Design review of a minibinder against pyrophosphatase PpaX

The target was pyrophosphatase PpaX from an Acidobacteriota bacterium.

Target sequence: MRPFSTFLFDLDGTLIDSEALIMASFRHTMRTHLGAVPPDESWRAGFGTPLRPQLAKFADGPEQVLAMTATYRAHNLEHHDRLVQSFDGIRAVAETLLTQGMRLAIVTSKNRVASERGLRHCELDHLFTVRITSDDVVEHKPKPAPVLAALEALGSAAEETVFIGDSPADCEAGRAAGVSTAAVLWGPFTRERLAPHQPDYWLQTPDQILALAGSKQLE

Starting binder sequence: MTLEEKIEKAKKGFRNAKTEKELLEARNTAMYHMYDMLAAGEPKSKLKEFLEVVFKEGTEALKRLYKKISEFYRDAIEEFLALVRSMLRKM

This is the structural model for those sequences.
Amino acid sequence: MRPFSTFLFDLDGTLIDSEALIMASFRHTMRTHLGAVPPDESWRAGFGTPLRPQLAKFADGPEQVLAMTATYRAHNLEHHDRLVQSFDGIRAVAETLLTQGMRLAIVTSKNRVASERGLRHCELDHLFTVRITSDDVVEHKPKPAPVLAALEALGSAAEETVFIGDSPADCEAGRAAGVSTAAVLWGPFTRERLAPHQPDYWLQTPDQILALAGSKQLE
Amino acid sequence: MTLEEKIEKAKKGFRNAKTEKELLEARNTAMYHMYDMLAAGEPKSKLKEFLEVVFKEGTEALKRLYKKISEFYRDAIEEFLALVRSMLRKM
Repeated sequence: MRPFSTFLFDLDGTLIDSEALIMASFRHTMRTHLGAVPPDESWRAGFGTPLRPQLAKFADGPEQVLAMTATYRAHNLEHHDRLVQSFDGIRAVAETLLTQGMRLAIVTSKNRVASERGLRHCELDHLFTVRITSDDVVEHKPKPAPVLAALEALGSAAEETVFIGDSPADCEAGRAAGVSTAAVLWGPFTRERLAPHQPDYWLQTPDQILALAGSKQLE
Repeated sequence: MTLEEKIEKAKKGFRNAKTEKELLEARNTAMYHMYDMLAAGEPKSKLKEFLEVVFKEGTEALKRLYKKISEFYRDAIEEFLALVRSMLRKM
């Protein structure tokens, strides 16, 4: 019996390597609105959570949050295809999981259209047809609602499910939803930053995801 | 799909939206076409013309529905319209 049959994935930092784009858009936004760029770690600390609350930490009120959001998204949109690619091995892992009959879904804080663009650009769109995005839920990671929405869309039980993510928010959302959690170490967060959030599994490379599916079941 | 067809679809989507989900769908359709035009390398003048319609029609739709929809959807639409305005100012 395989330990997991349902695999939920964060997008940025787990499937697609978007840190360069994210940091470039942050720096551009801060320079544009503040005239200076805060230390990179001040932005990295918030990876995996929605953009607007992250920007609120730097803004001088709600009007500036909206303006900063617009600047960030315009820069992100303009530079996406140049700075974004899938992590090495991710496509092959997803293909293998599907061949083994696993159920896959995206659980992301990104909006639907942007998520679809990233998936298409990285040639992952045909592998991840179930997608829970910021447009699909009112409450976002670290709250469990998007994970629970993914379970419902797939018809999957929490006991058969692992959420694979790169951030504290992923670990917390998965735990709150009652699914197992796997933290990836190829993303922007270190083991030290993720450990307080008590992931059930640690993954060093994408191919190790296959170990969570176990041996191929003969039928 | 031609520029005129994209413009007409945006107009119909925003003008006919009666619920928060219909308004979000109009936003998603407009955002999809914006991304598609950028990916295709469409002339700046065509993108500007499209986005001017999107901004006008989206703003009017948001005002019409503002008190009938939840804050979550108001924020999502406002964020999109701010993006469109930001892009137009760069043109």

All structures and binding effects described here came from computation rather than measurement.

1. The first candidate carried L38Y+A76K. In the starting binder, L38 on helix 2 rested against target L77, while A76 on helix 4 had no lasting contact with the target. Compared with the start, the candidate was predicted to bind far more tightly. Y38 kept the contact with target L77 and also reached E78, while K76 formed a salt bridge with target D135 and a hydrogen bond to the backbone of S134. Elsewhere, binder Y32 and D36 picked up target E116 and R120, respectively, and contacts with target A114 and H140 dropped away. A larger ring and a complementary charge could both have helped, but their shares were not separated here. Both mutations were carried forward.

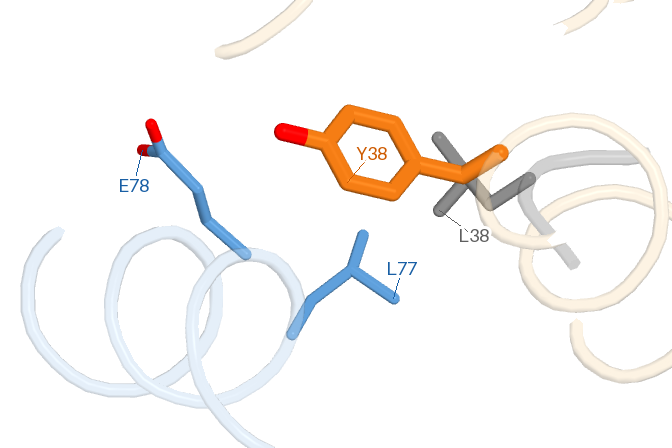
L38Y is shown with the old side chain in gray, the new one in orange, and target L77 and E78 in blue. Here and below, any dashes link polar atoms that lie close in one sampled model; the text counts only contacts that most of the models share.

2. This candidate combined R27H+E78D. Binder R27 on helix 2 had formed a salt bridge with target D135, and binder E78 on helix 4 had only grazed target L66. Predicted engagement of the target waned sharply relative to the best design so far. The candidate could not be placed reliably on the target, so there were no contacts to explain the loss or to assign it to either mutation. The pair was dropped.

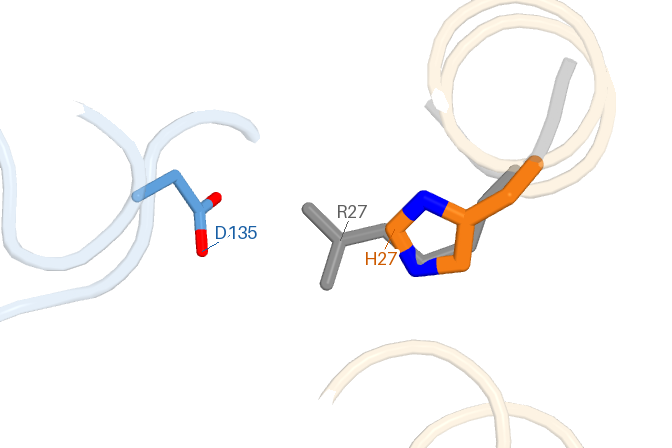
Binder mutation R27H is shown beside target D135.

3. A39Y changed a small helix 2 residue that had made only glancing contact with target D81. Carrying this mutation, the modelled complex appeared far more stable than that of the best design so far. Y39 lay against target L77, D81 and R117 and formed a hydrogen bond to the backbone of L77. Binder E25 gained a salt bridge with target R112 and binder F72 regained target H140, although binder N28 and Y32 lost contacts. Tyrosine probably suited the site because its ring covered surface that alanine could not reach while it also supplied a polar anchor. A39Y was kept.

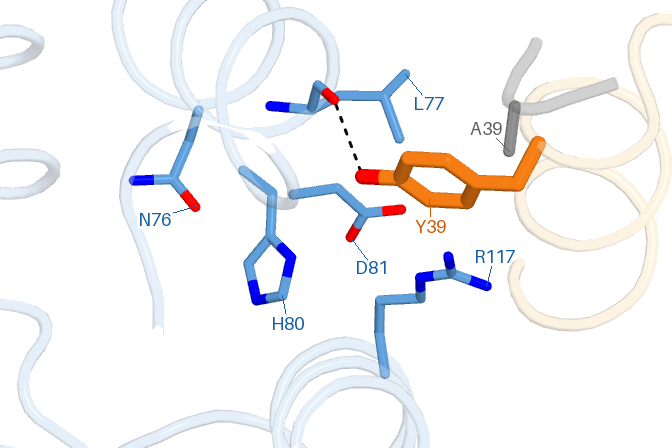
A39Y is shown among target N76, L77, H80, D81 and R117.

4. Y38L+Y39M replaced two neighboring binder tyrosines. Y38 had touched target L77 and E78, and Y39 had touched target L77, D81 and R117. When the pair was introduced, the predicted complex was much weaker than with the best design so far. L38 reached only target L77. M39 touched target E78, D81 and R117 but gave up both the packing and the hydrogen bond at L77, and contacts with target R112, H140 and R52 were lost or reduced as well. The aliphatic side chains seemed poor substitutes for the rings, though the cost could not be divided between them. Both tyrosines stayed.

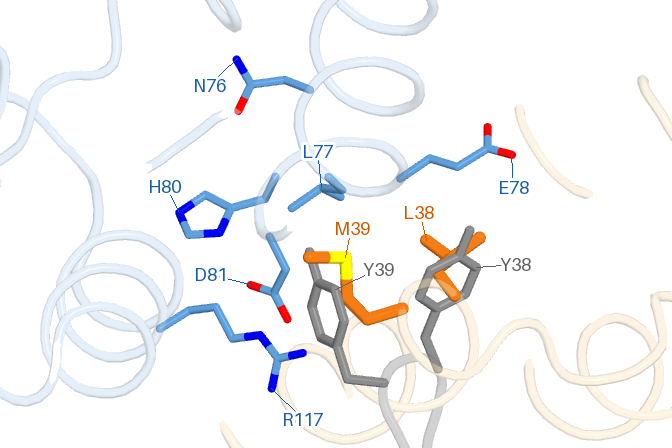
Y38L+Y39M is shown with target N76, L77, E78, H80, D81 and R117.

5. The binder was changed by Y38M alone, at the tyrosine that spanned target L77 and E78. What followed for predicted binding was a large impairment relative to the best design so far. M38 held on to target L77 but not E78, and a restored contact between binder N28 and target V113 did not compensate. This single change showed that position 38 mattered in its own right, probably because a broad, rigid ring covered this stretch of target helix better than a flexible chain. Y38 was retained.

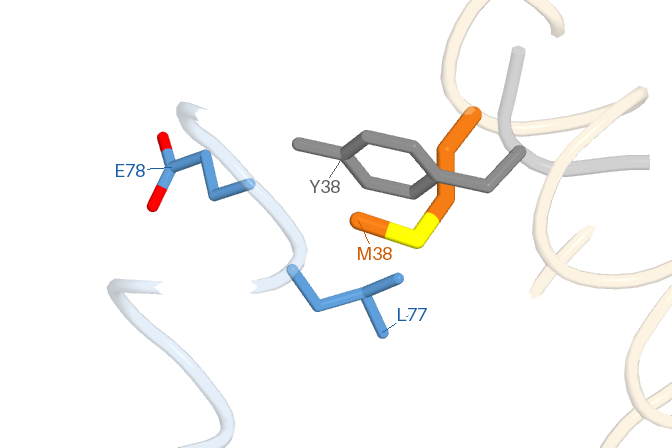
Y38M is shown next to target L77 and E78.

6. R27M+E78Q removed two binder charges: that of R27, which had paired with target D135, and that of E78, which had brushed target L66. When these mutations were modelled, the complex was about as stable as that of the best design so far. M27 and Q78 made only marginal contact with the same partners, and binder K76 added a hydrogen bond to target S134. The R27 salt bridge therefore looked dispensable, perhaps because K76 still paired with target D135, and its loss alone was unlikely to explain candidate 2. Neither mutation was adopted.

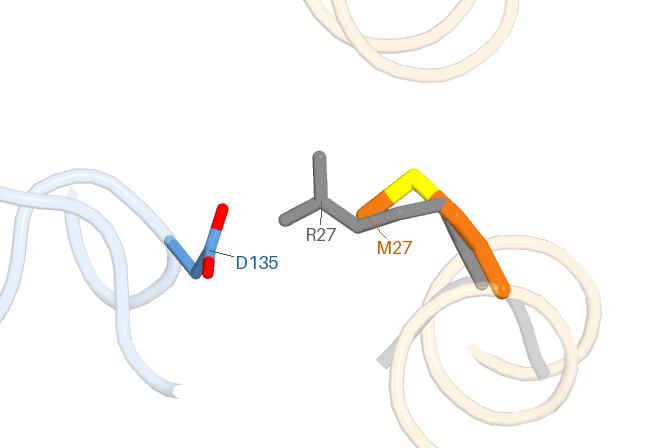
Binder mutation R27M is shown with target D135.

7. The next candidate carried E25A+F72L. Binder E25 on helix 2 had formed a salt bridge with target R112, and binder F72 on helix 4 had leaned on the target loop residues V138 and H140. Against the best design so far, the candidate was predicted to bind far more weakly. A25 had no steady partner, and L72 touched target V138 but missed H140. Either the lost charge pair or the reduced coverage of the loop could have been responsible, or both. The mutations were discarded.

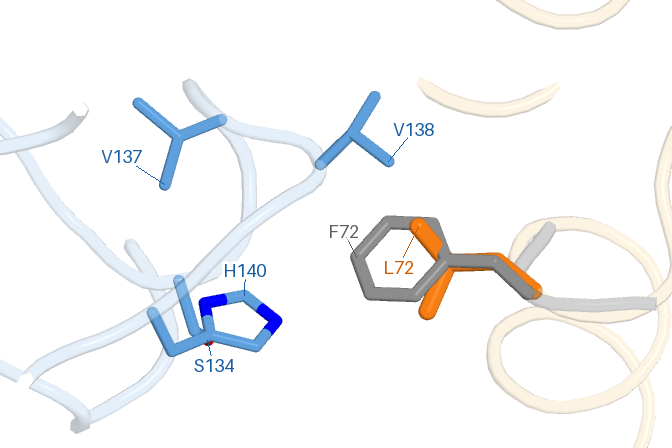
F72L is shown near target S134, V137, V138 and H140.

8. L24F+Y38H altered two helix 2 residues, of which L24 had sat against target D135 and Y38 against target L77 and E78. Computed engagement of the target waned compared with the best design so far. F24 still touched target D135. H38 contacted target L77 and hydrogen-bonded to its backbone but did not reach E78. Binder Y35 gained target A114, while binder F72 lost target H140. The missing contact with target E78 echoed leucine and methionine at position 38, although L24F could also have contributed. The pair was not kept.

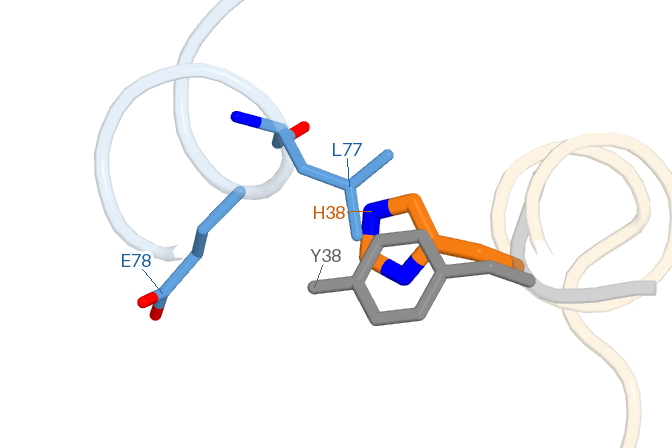
Y38H is shown alongside target L77 and E78.

9. Y38L+F72P changed an aromatic residue on each of the binder's contacting helices. Y38 had covered target L77 and E78, and F72 had covered target V138 and H140. With these mutations, the modelled complex appeared far less stable than that of the best design so far. No dependable binding arrangement emerged, so new contacts could not be read. Proline lacks the backbone hydrogen used in helical bonding and may have disturbed helix 4, on top of any cost from losing the two rings. Both mutations were set aside.

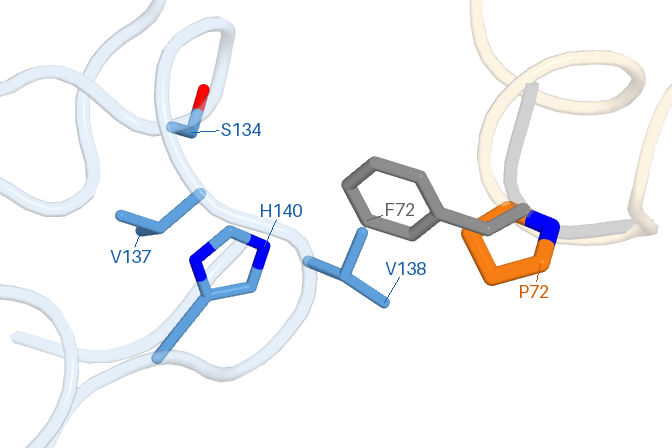
F72P is shown with the candidate laid onto the earlier design's pose, near target S134, V137, V138 and H140.

10. E25Q put a neutral amide in place of the binder carboxylate that had paired with target R112. When it was introduced, the predicted complex was weaker than with the best design so far. Q25 made no persistent target contact, while binder K76 gained a hydrogen bond to target S134. Because glutamine is nearly the same size as glutamate, the result pointed to negative charge as the useful property here. E25 stayed.

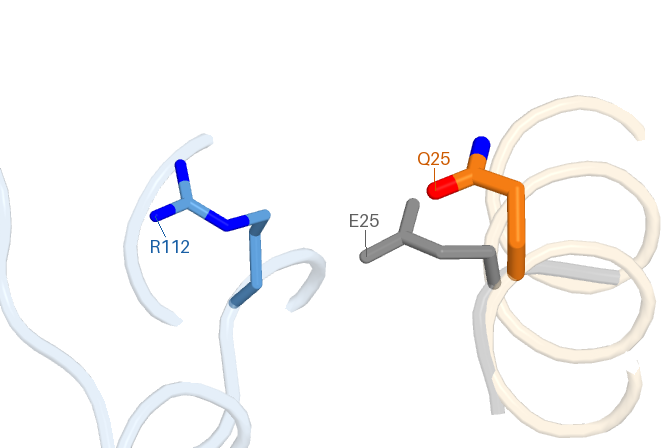
Binder mutation E25Q is shown with target R112.

11. The binder was changed by E25L+Y39F. E25 had paired with target R112, and Y39 had lain against target L77, D81 and R117 while hydrogen-bonding to the L77 backbone. The predicted result was a severe impairment of binding relative to the best design so far. F39 preserved the packing but, lacking a hydroxyl, lost the hydrogen bond, and L25 found no stable partner. Binder Y35 gained target A114. The drop was larger than with E25Q, which suggested a role for the hydroxyl, but leucine might simply have been more costly than glutamine at position 25. Neither change was carried forward.

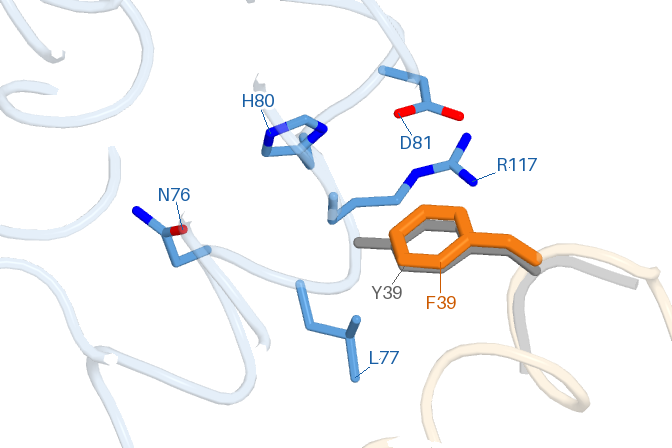
Y39F is shown among target N76, L77, H80, D81 and R117.

12. E78D+S86H changed two residues on binder helix 4 that had scarcely met the target, E78 at target L66 and S86 at target A70. When the pair was modelled, the complex was stabilized relative to the best design so far. D78 settled against target L66, and H86 spread over target A70, T71 and A74. Those small side chains plausibly left room for a histidine ring, although neither mutation was tested alone. E78D had also been part of candidate 2, so it was evidently tolerable in at least one combination. Both mutations were kept.

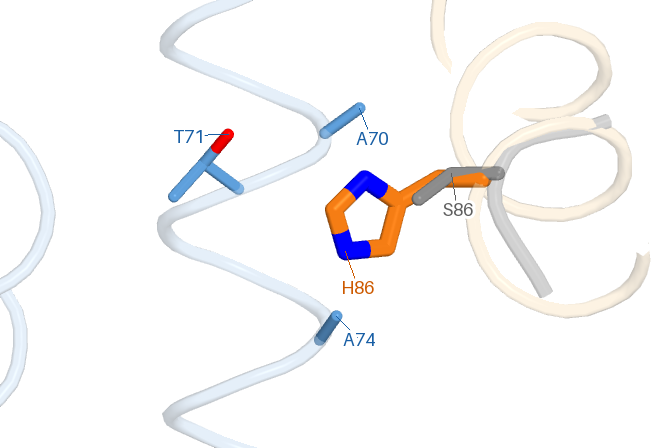
S86H is shown beside target A70, T71 and A74.

13. Y39S placed a short polar side chain where the binder's tyrosine had contacted target L77, D81 and R117. Set against the best design so far, which now included D78 and H86, the candidate was expected to bind much more weakly. S39 formed hydrogen bonds to target D81 and R117 but lost the ring's packing and the bond to the L77 backbone. Binder H86 also lost target A74, while binder N28 gained target V113. The new hydrogen bonds, which would have to compete with water, apparently could not replace what tyrosine supplied. Y39 was retained.

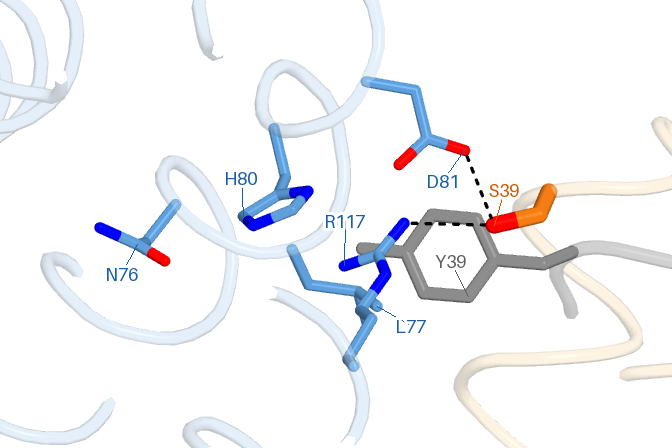
Y39S is shown with target N76, L77, H80, D81 and R117.

14. Y39A restored the starting residue in place of the same tyrosine, which had rested on target L77, D81 and R117. Predicted engagement waned relative to the best design so far, plainly but less steeply than with serine. A39 had no steady contact. Binder L24, F72 and H86 lost their hold on target D135, H140 and A74, respectively, while binder N28 and K76 gained packing against target V113 and D135. The result again suggested that the site needed tyrosine's reach, though the contacts did not explain why alanine fared better than serine. The reversion was not adopted.

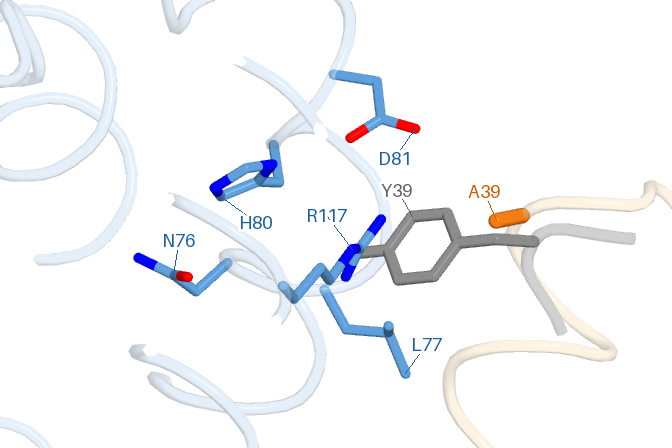
Y39A is shown near target N76, L77, H80, D81 and R117.

15. This candidate carried N28E+K76R. Binder N28 had skimmed target R112, V113 and D135, and binder K76 had bonded to the target's S134 backbone and paired with D135. Carrying both mutations, the modelled complex appeared about as stable as that of the best design so far. E28 formed a salt bridge with target R112. R76 kept lysine's interactions and added packing and hydrogen bonding with target S134, while binder L24 lost target D135. The added polar contacts brought no net gain, possibly because the cost of shedding water offset them. The pair was not kept.

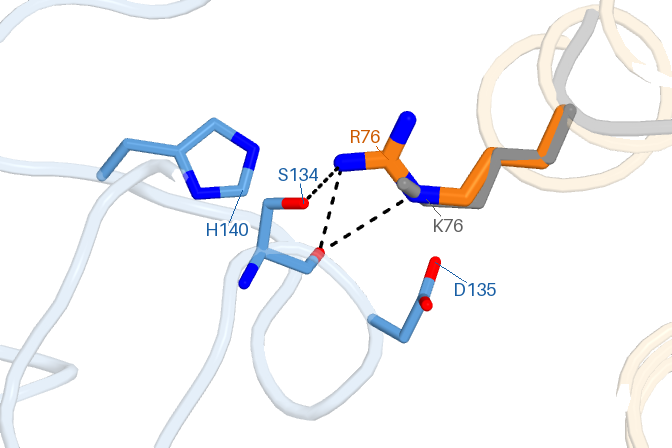
K76R is shown with target S134, D135 and H140.

The best design overall was candidate 12, which carried L38Y+A39Y+A76K+E78D+S86H relative to the start. It was predicted to bind far better than the starting design, and its interface was modelled with confidence.

Final binder sequence: MTLEEKIEKAKKGFRNAKTEKELLEARNTAMYHMYDMYYAGEPKSKLKEFLEVVFKEGTEALKRLYKKISEFYRDKIDEFLALVRHMLRKM

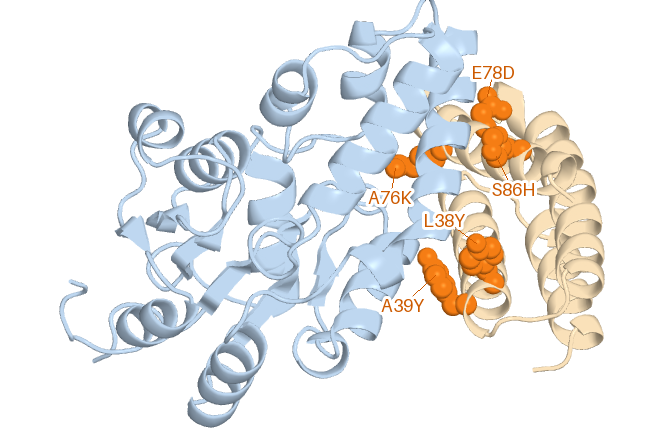
The whole final complex is shown with the target in pale blue, the binder in pale orange, and the side chains that differ from the start as orange spheres.

The predictions most clearly favored tyrosines at binder positions 38 and 39, covering target L77, E78, D81 and R117, with Y39 hydrogen-bonded to the target backbone. They also favored an acidic residue at binder position 25 near target R112, although that salt bridge was not among the final model's steady contacts. Evidence from paired mutations supported a positive side chain at binder position 76 for target S134 and D135, phenylalanine at 72 for target V138 and H140, and aspartate at 78 with histidine at 86 along the target helix from L66 to A74.

Much of the remaining interface was never varied. Binder M31, Y35, A82, L83 and M87 supplied packing, while binder D75 and E79 paired with target R52, and E79 with target R73 as well. The predictions argued against replacing the tyrosines at 38 or 39 with smaller or aliphatic residues, against neutralizing binder E25, and against the combinations that put histidine at 27 or proline at 72. Removing the salt bridge at binder position 27 or adding one at 28 made little predicted difference in the pairs tried, so the value of a charge appeared to depend on where it sat.